# Designing a minibinder for a DUF551 domain-containing protein from Blautia hansenii

Target sequence: MNVLEKILEEIKEATFQEDAPIYMGDMEVDGYVRASRIEEIIRSHMDDGSKSDWIPCSERLPEKPVFGEDSYIVQTNNIITPFSAFWDGEEWTDVSDDKVKGVIAWQPLPKRYKGK

Starting binder sequence: SAMEELFSLLEEFKKDFREFLNALREIEKEFMRKMSKSKDPKEKERIKEKRVRKALEESAKAMRALLNFISKVEKLVKENQ

The two are predicted to dock like this:
Amino acid sequence: MNVLEKILEEIKEATFQEDAPIYMGDMEVDGYVRASRIEEIIRSHMDDGSKSDWIPCSERLPEKPVFGEDSYIVQTNNIITPFSAFWDGEEWTDVSDDKVKGVIAWQPLPKRYKGK
Amino acid sequence: SAMEELFSLLEEFKKDFREFLNALREIEKEFMRKMSKSKDPKEKERIKEKRVRKALEESAKAMRALLNFISKVEKLVKENQ
Repeated sequence: MNVLEKILEEIKEATFQEDAPIYMGDMEVDGYVRASRIEEIIRSHMDDGSKSDWIPCSERLPEKPVFGEDSYIVQTNNIITPFSAFWDGEEWTDVSDDKVKGVIAWQPLPKRYKGK
Repeated sequence: SAMEELFSLLEEFKKDFREFLNALREIEKEFMRKMSKSKDPKEKERIKEKRVRKALEESAKAMRALLNFISKVEKLVKENQ
């Protein structure tokens, strides 16, 4: 069963098994699956933490940061090893504030390790 | 890609679902306003009945939107077999 078929089956199952009521004031509106539950199902099959989810710069760039710069993992066209760089909404820079040339793809940083 | 189209369908359904929640919110606002102004028990019952009927109408629209979304995902699955 491919990923799309598995996602479809889980969505269908959620529509018939999940009893997550929606309220209008004190009135319960039964029998509907929330869009957030469907999004959760779809995203659970994307495995963002274990596979490279490269976003080509040709498709889109990261959003402009609310403040300063945001960090991402980048792939350049001249360095084989991906590394972290900063995005200010216009340019990619390194820790020395030098422009990083040739960025062809980017992805979010992994979540911080929490330990037990 | 098929996953890009799936996310596009998801965004379309999210919009429909937000419209549904907004419609429910508007129904509740009108219900509260009319109930606070009414002094007649028979009028209060008509206001309550209208609230229920409007919610059922919106729920039917939401169900059709969900079924349409599912149908589109089914088509996408078949196209990628």

All structures and binding outcomes here are computed predictions, not measurements.

## 1. What does V52A do to the binder?

V52, on the binder's second helix, rests against target M27. With alanine there, the variant is a better predicted binder and becomes the running best. A52 only grazes M27, while binder I70 gains contact with target K12. The smaller side chain may let the helix settle differently, though the contacts give no clear explanation.

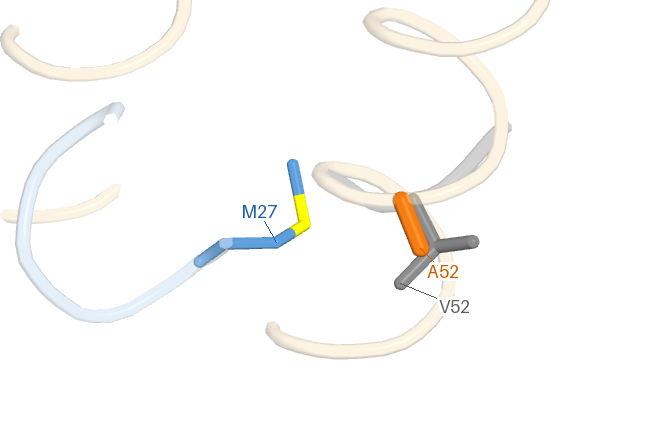
V52A beside target M27, with the old side chain in gray, the new one in orange and target residues in blue. These views use one predicted model apiece and draw its polar contacts as dashes; the text counts only contacts that most of the models share.

## 2. How does the binder respond to I70K?

I70, farther along the second helix, lies against target I11, K12 and T15. The variant comes out far behind in the prediction and is dropped. K70 merely brushes these residues and target L8, and binder M63 loses target Y32. Lysine probably suits this spot poorly because it replaces a compact hydrophobic group with a positive charge near target K12.

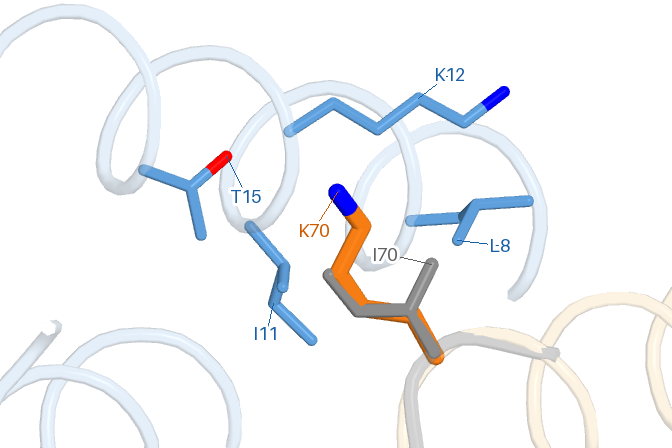
I70K with target L8, I11, K12 and T15.

## 3. What happens with L24Y?

L24, on the binder's first helix, touches target M24. Tyrosine makes a much poorer predicted binder, so leucine stays. Y24 keeps M24 and also reaches target V29, so lost contact is not the explanation. A rigid ring may fit this hydrophobic patch less comfortably than leucine does.

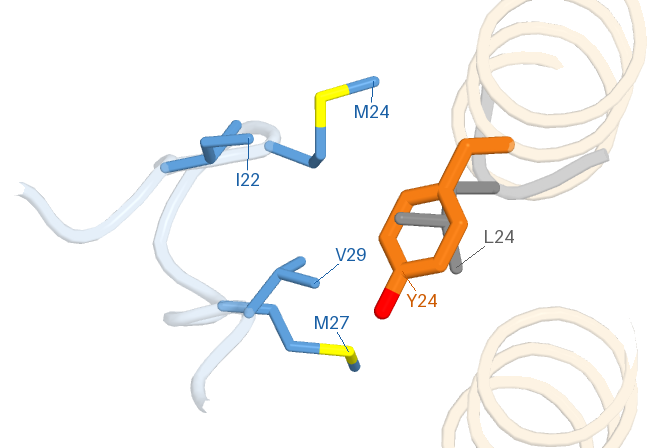
L24Y with target I22, M24, M27 and V29.

## 4. What is the effect of E28Q?

Binder E28, on the first helix, also sits against target M24. The glutamine variant is superior by the score and joins V52A in the running best. Q28 keeps the same contact, while binder L66 loses target T15. Glutamine is similar in size but neutral, so the gain may come from removing a negative charge near the target loop that carries D26.

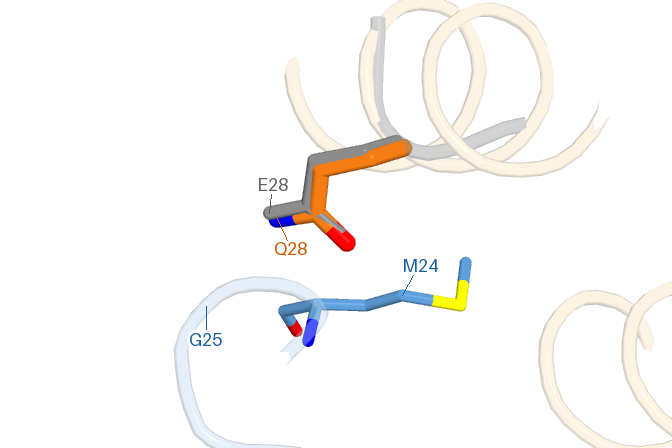
E28Q with target M24 and G25.

## 5. How do Q28E, R51A, S59R and I70K fare together?

Binder Q28 touches target M24, S59 hydrogen-bonds to Y32, and I70 contacts I11. Binder R51 lies along target M24 and M27, hydrogen-bonds to the M24 backbone and forms a salt bridge with D26.

The variant is far inferior by the score and is discarded. It cannot be placed reliably on the target, so its contacts are unknown. It undoes the helpful E28Q and repeats the harmful I70K, but the blame cannot be divided among the mutations.

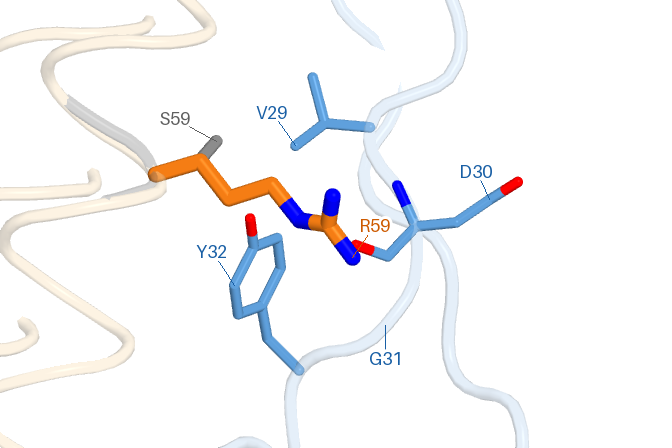
S59R with target V29, D30, G31 and Y32, the variant laid onto the earlier design's pose.

## 6. What does R51L do on its own?

Binder R51, on the second helix, links to the target's M24 backbone and D26 while leaning on M24 and M27. Leucine puts the variant far behind in the prediction, and arginine is kept. L51 makes no lasting contact with the target. It is shorter and its side chain can form neither a hydrogen bond nor a salt bridge, which likely explains the drop.

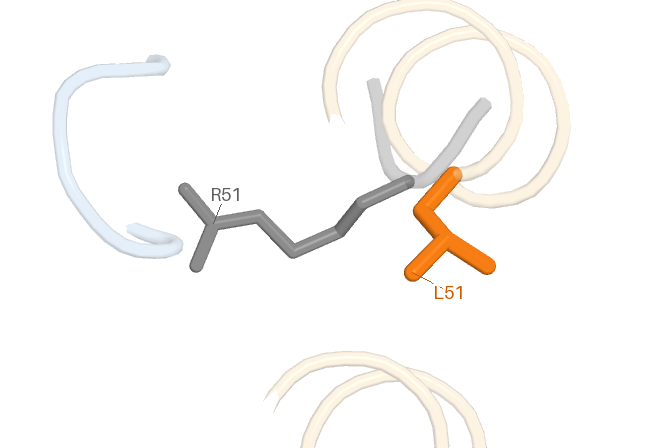
R51L, with the old binder laid onto the new pose and no target residue near enough to draw.

## 7. What follows from F13A?

F13, on the binder's first helix, sets its ring against target A35 and I38. The variant is a much poorer predicted binder and is not kept. A13 just skims A35 and no longer reaches I38. Binder L10 picks up I38, but that apparently cannot replace a large hydrophobic side chain on this target helix.

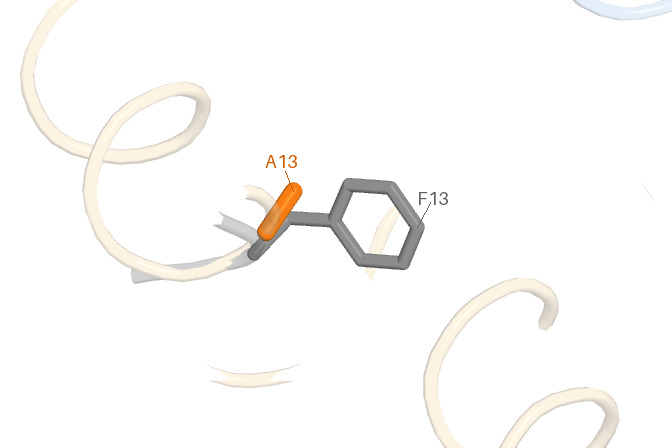
F13A, with the old binder laid onto the new pose and no target residue near enough to draw.

## 8. How does R51N compare?

This mutation puts a small polar residue in place of the binder arginine that engages target M24, D26 and M27. By the score it is far inferior, and R51 again stays. N51 has only faint contact with M24 and M27, and the hydrogen bond and salt bridge are gone. Taken with R51L, this suggests that the position needs arginine's reach and charge, and that polarity alone is insufficient.

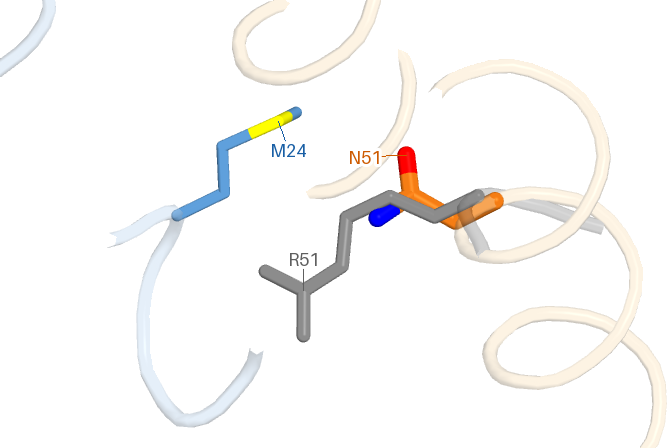
R51N with target M24, the old binder laid onto the new pose.

## 9. What about L24F?

Binder L24, which touches target M24, now becomes an aromatic residue without tyrosine's hydroxyl. The variant comes out far behind in the prediction and is set aside. F24 contacts target M24 and V29, but binder I27 and R51 both lose M24, including R51's backbone hydrogen bond. Since both aromatic residues fare badly, the ring's bulk or shape is the likelier problem.

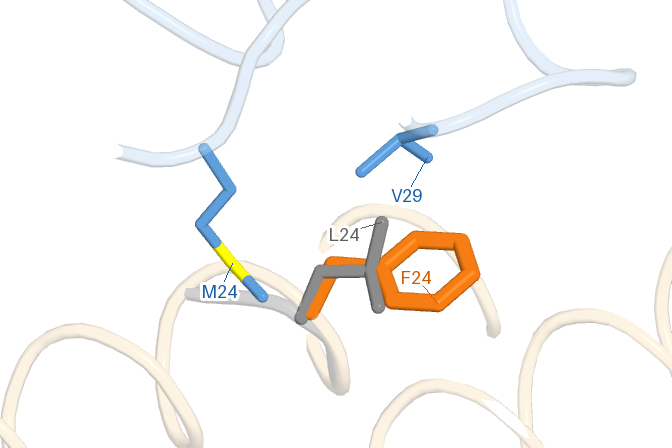
L24F with target M24 and V29, the old binder laid onto the new pose.

## 10. What comes of combining F17R, K50E, S59E and A65S?

On the binder, F17 rests on target R34 and A35, and S59 hydrogen-bonds to target Y32. K50 and A65 have no regular contact with the target. The combination is a better predicted binder, and all four mutations enter the running best.

R17 keeps A35 and hydrogen-bonds to the backbone of target G31 and V33. E59 lies against target V29 and D30, hydrogen-bonds to the D30 backbone and uses its own backbone to bond with Y32. E50 and S65 remain out of contact. Long polar side chains plausibly suit the exposed backbone of this target stretch, but no single mutation can be credited.

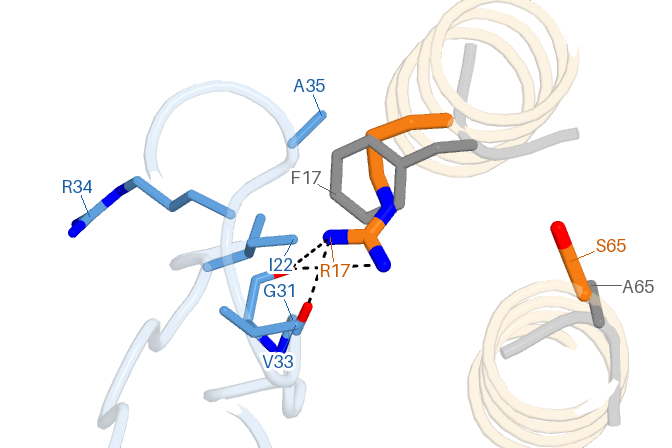
F17R and A65S with target I22, G31, V33, R34 and A35.

## 11. What changes with F20L?

F20, on the binder's first helix, meets target I22. The leucine variant is far inferior by the score, so phenylalanine remains. L20 has no persistent target contact. Binder L24 also loses I22, R17 loses its bond to G31, and E59 loses its bond to Y32. The ring may both reach the target and support the neighboring side chains.

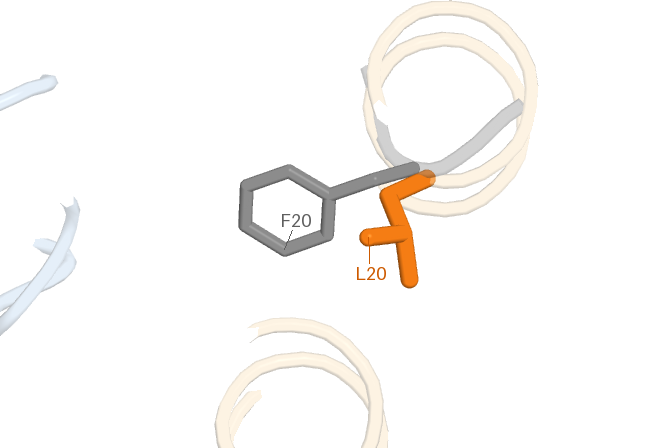
F20L, with the old binder laid onto the new pose and no target residue near enough to draw.

## 12. What is the result of L56K?

L56 sits on the binder's second helix without consistently touching the target. The variant comes out about level in the prediction, leaving the running best unchanged. K56 does not engage the target either, although binder L66 loses target Y32. A charge is probably tolerated here because the position contributes little to the interface.

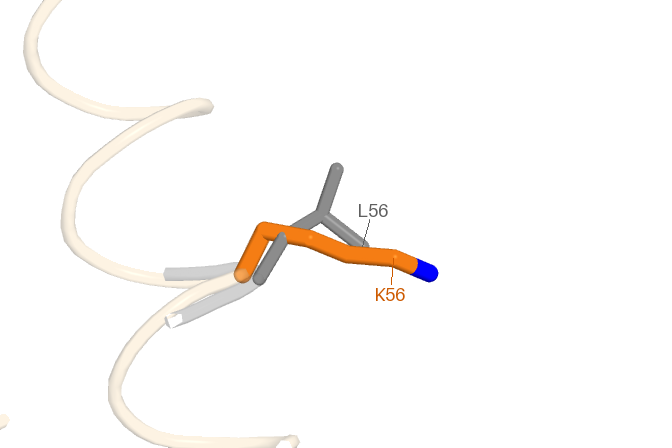
L56K, with no target residue near enough to draw.

## 13. How does the set F13E, L21F, V73L and N80Q perform?

Binder F13 covers target A35 and I38, L21 touches I22, V73 touches L8, and N80 touches L4. Together the mutations make a much poorer predicted binder, and none is carried forward.

E13 scarcely reaches I38, and F21 contacts target F67 instead of I22. L73 and Q80 keep the old partners, while binder F20 loses I22. Given the F13A result, a charge in place of the F13 ring is a reasonable suspect, though it is not isolated here.

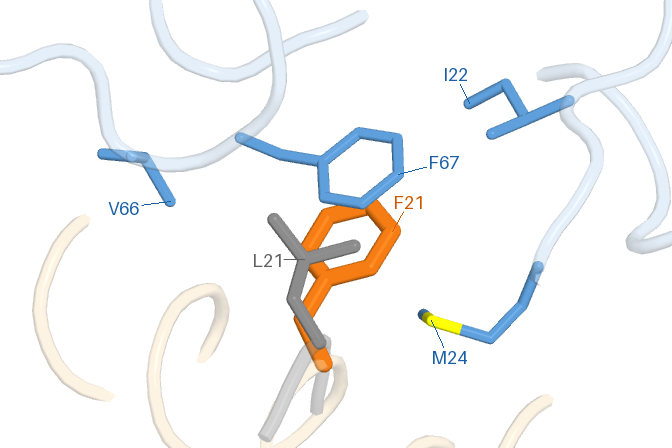
L21F with target I22, M24, V66 and F67.

## 14. Where do A2K, E4I, F20M and Q28N leave the design?

All four lie on the binder's first helix. A2 grazes target L4, E4 has no stable partner on the target, F20 contacts I22, and Q28 contacts M24. The variant falls far behind in the prediction and is dropped.

K2 now rests on target L4, binder I4 stays clear, and N28 keeps M24. M20 meets target Y32 rather than I22. Binder R17 and R51 lose their hydrogen bonds to target G31 and M24, respectively. The resemblance to F20L points toward the missing ring, but the other mutations may contribute.

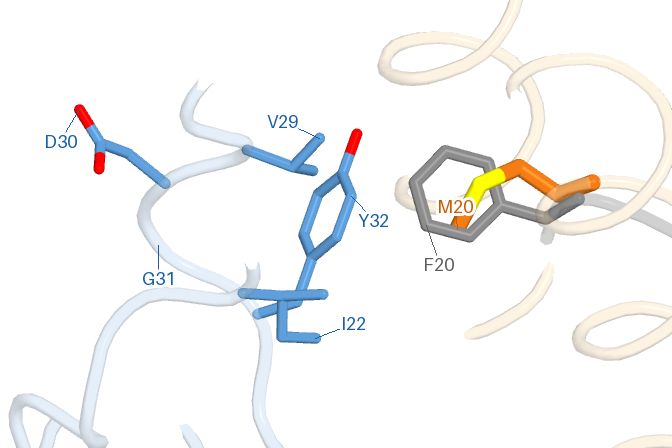
F20M with target I22, V29, D30, G31 and Y32.

## 15. What do E4F, E59D, L66P and F69L do as a group?

Binder E4 stays off the target, while E59 engages target V29, D30 and Y32. Binder L66 contacts T15, Y32 and V33, and F69 contacts I11 and I38. The variant is about equal by the score, so the running best stands.

F4 remains uninvolved. D59 gives up D30 but keeps V29 and hydrogen-bonds to Y32. P66 retains T15 and V33, and L69 retains only I38. Proline usually strains a helix, which makes the tie surprising. New contacts from binder L67 and I70 to target F16 may offset the losses.

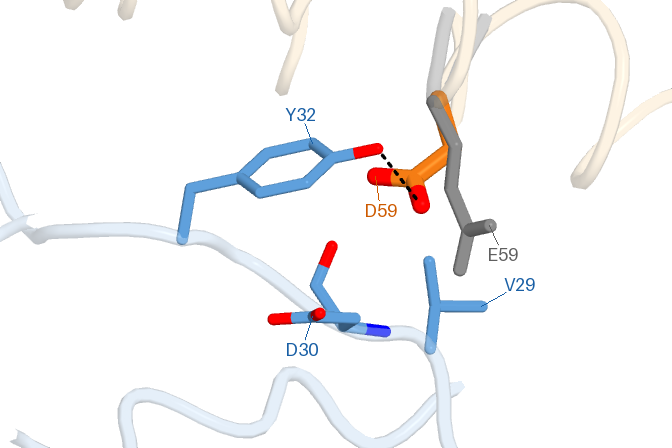
E59D with target V29, D30 and Y32.

## 16. How do A52L, A55S, F69L and E74W turn out?

On the binder's second helix, A52 lightly touches target M27, and A55 skims M24, M27 and V29. F69 rests on target I11 and I38, while E74 contacts L8 and forms a salt bridge with K12. This is a far poorer predicted binder and is not adopted.

L52 has no lasting target contact, S55 only brushes M27, and L69 only brushes I38. W74 keeps L8 but loses the salt bridge. That loss could matter, as could the added bulk at position 52. F69L also appeared in the preceding tie, so it cannot simply take the blame.

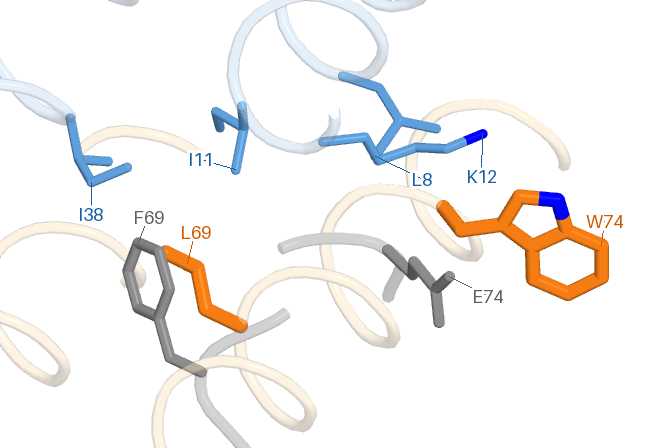
E74W and F69L with target L8, I11, K12 and I38.

## 17. What does K14Y bring about?

K14, on the binder's first helix, forms a salt bridge with target E39. The prediction puts the variant roughly even with the running best, which keeps its lysine. Y14 hydrogen-bonds to E39 and lies against both E39 and target A35. These interactions seem to be a fair exchange for the charge pair.

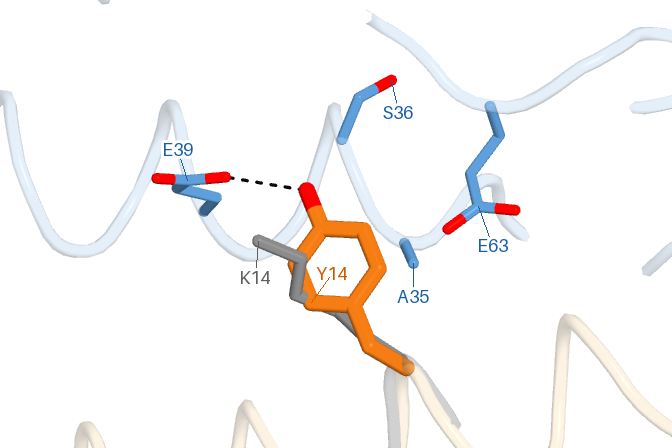
K14Y with target A35, S36, E39 and E63, the old binder laid onto the new pose.

## 18. What is the outcome of F69A?

Binder F69 spans target I11 and I38, which lie on separate helices. With alanine, the variant is far inferior by the score and is discarded. No dependable binding arrangement emerges, so there are no new contacts to describe. Leucine was tolerated in one combination, which suggests that this position needs substantial hydrophobic bulk, though not necessarily a ring.

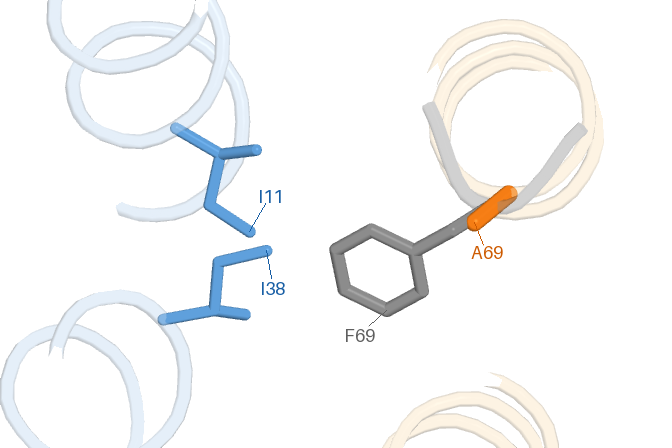
F69A with target I11 and I38.

## 19. How does L66D affect the design?

L66, on the binder's second helix, sits among target T15, Y32 and V33. Aspartate yields a much poorer predicted binder, so leucine is retained. D66 keeps only a glancing contact with Y32. Binder F20 and L21 lose target I22, and R17 loses its bond to G31. Nonpolar proline was tolerated in a combination, so the likely cost is placing a charge on a largely hydrophobic patch.

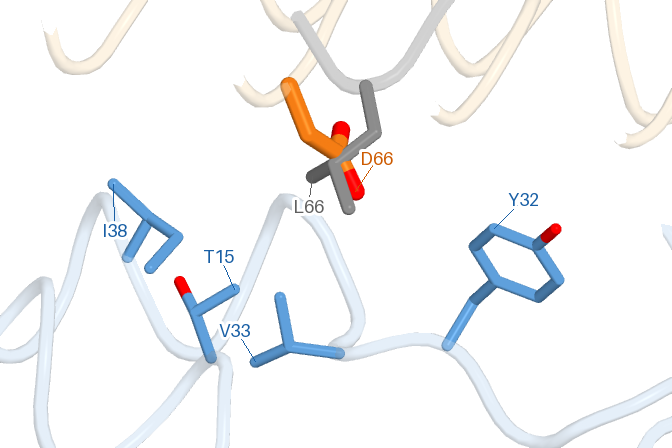
L66D with target T15, Y32, V33 and I38.

## Which design is best overall?

Variant 10 is the overall best, carrying F17R, E28Q, K50E, V52A, S59E and A65S. It is a far better predicted binder than the starting design, and its interface is modelled with confidence.

Final binder sequence: SAMEELFSLLEEFKKDRREFLNALREIQKEFMRKMSKSKDPKEKERIKEERARKALEEEAKAMRSLLNFISKVEKLVKENQ

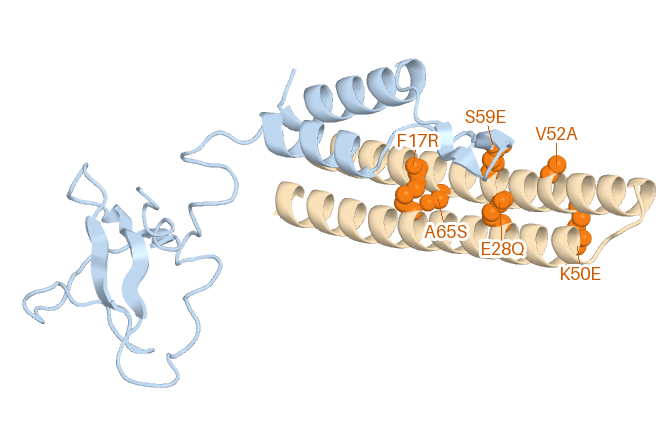
The final complex, with the target in pale blue, the binder in pale orange and side chains that differ from the start as orange spheres.

## What does this target want from a binder?

The predictions favor hydrophobic side chains against the target's helices: binder F13 on A35 and I38, F69 on I11 and I38, and I70 beside K12. They also favor a nonpolar residue at binder position 66, against target T15, Y32 and V33. Around target I22 and M24, shape seems to matter, with phenylalanine preferred at binder position 20 and leucine at 24.

Among polar contacts, the clearest support is for binder R51, which reaches target D26 and the M24 backbone. R17 and E59 bond to the target backbone between D30 and V33, though they were favored only as part of a group. Neutral Q28 and small A52 each help in the prediction, and either lysine or tyrosine at binder position 14 can serve target E39.

The predictions argue against alanine at binder positions 13 and 69, leucine at 20, aromatic rings at 24, shorter replacements for R51, aspartate at 66 and lysine at 70.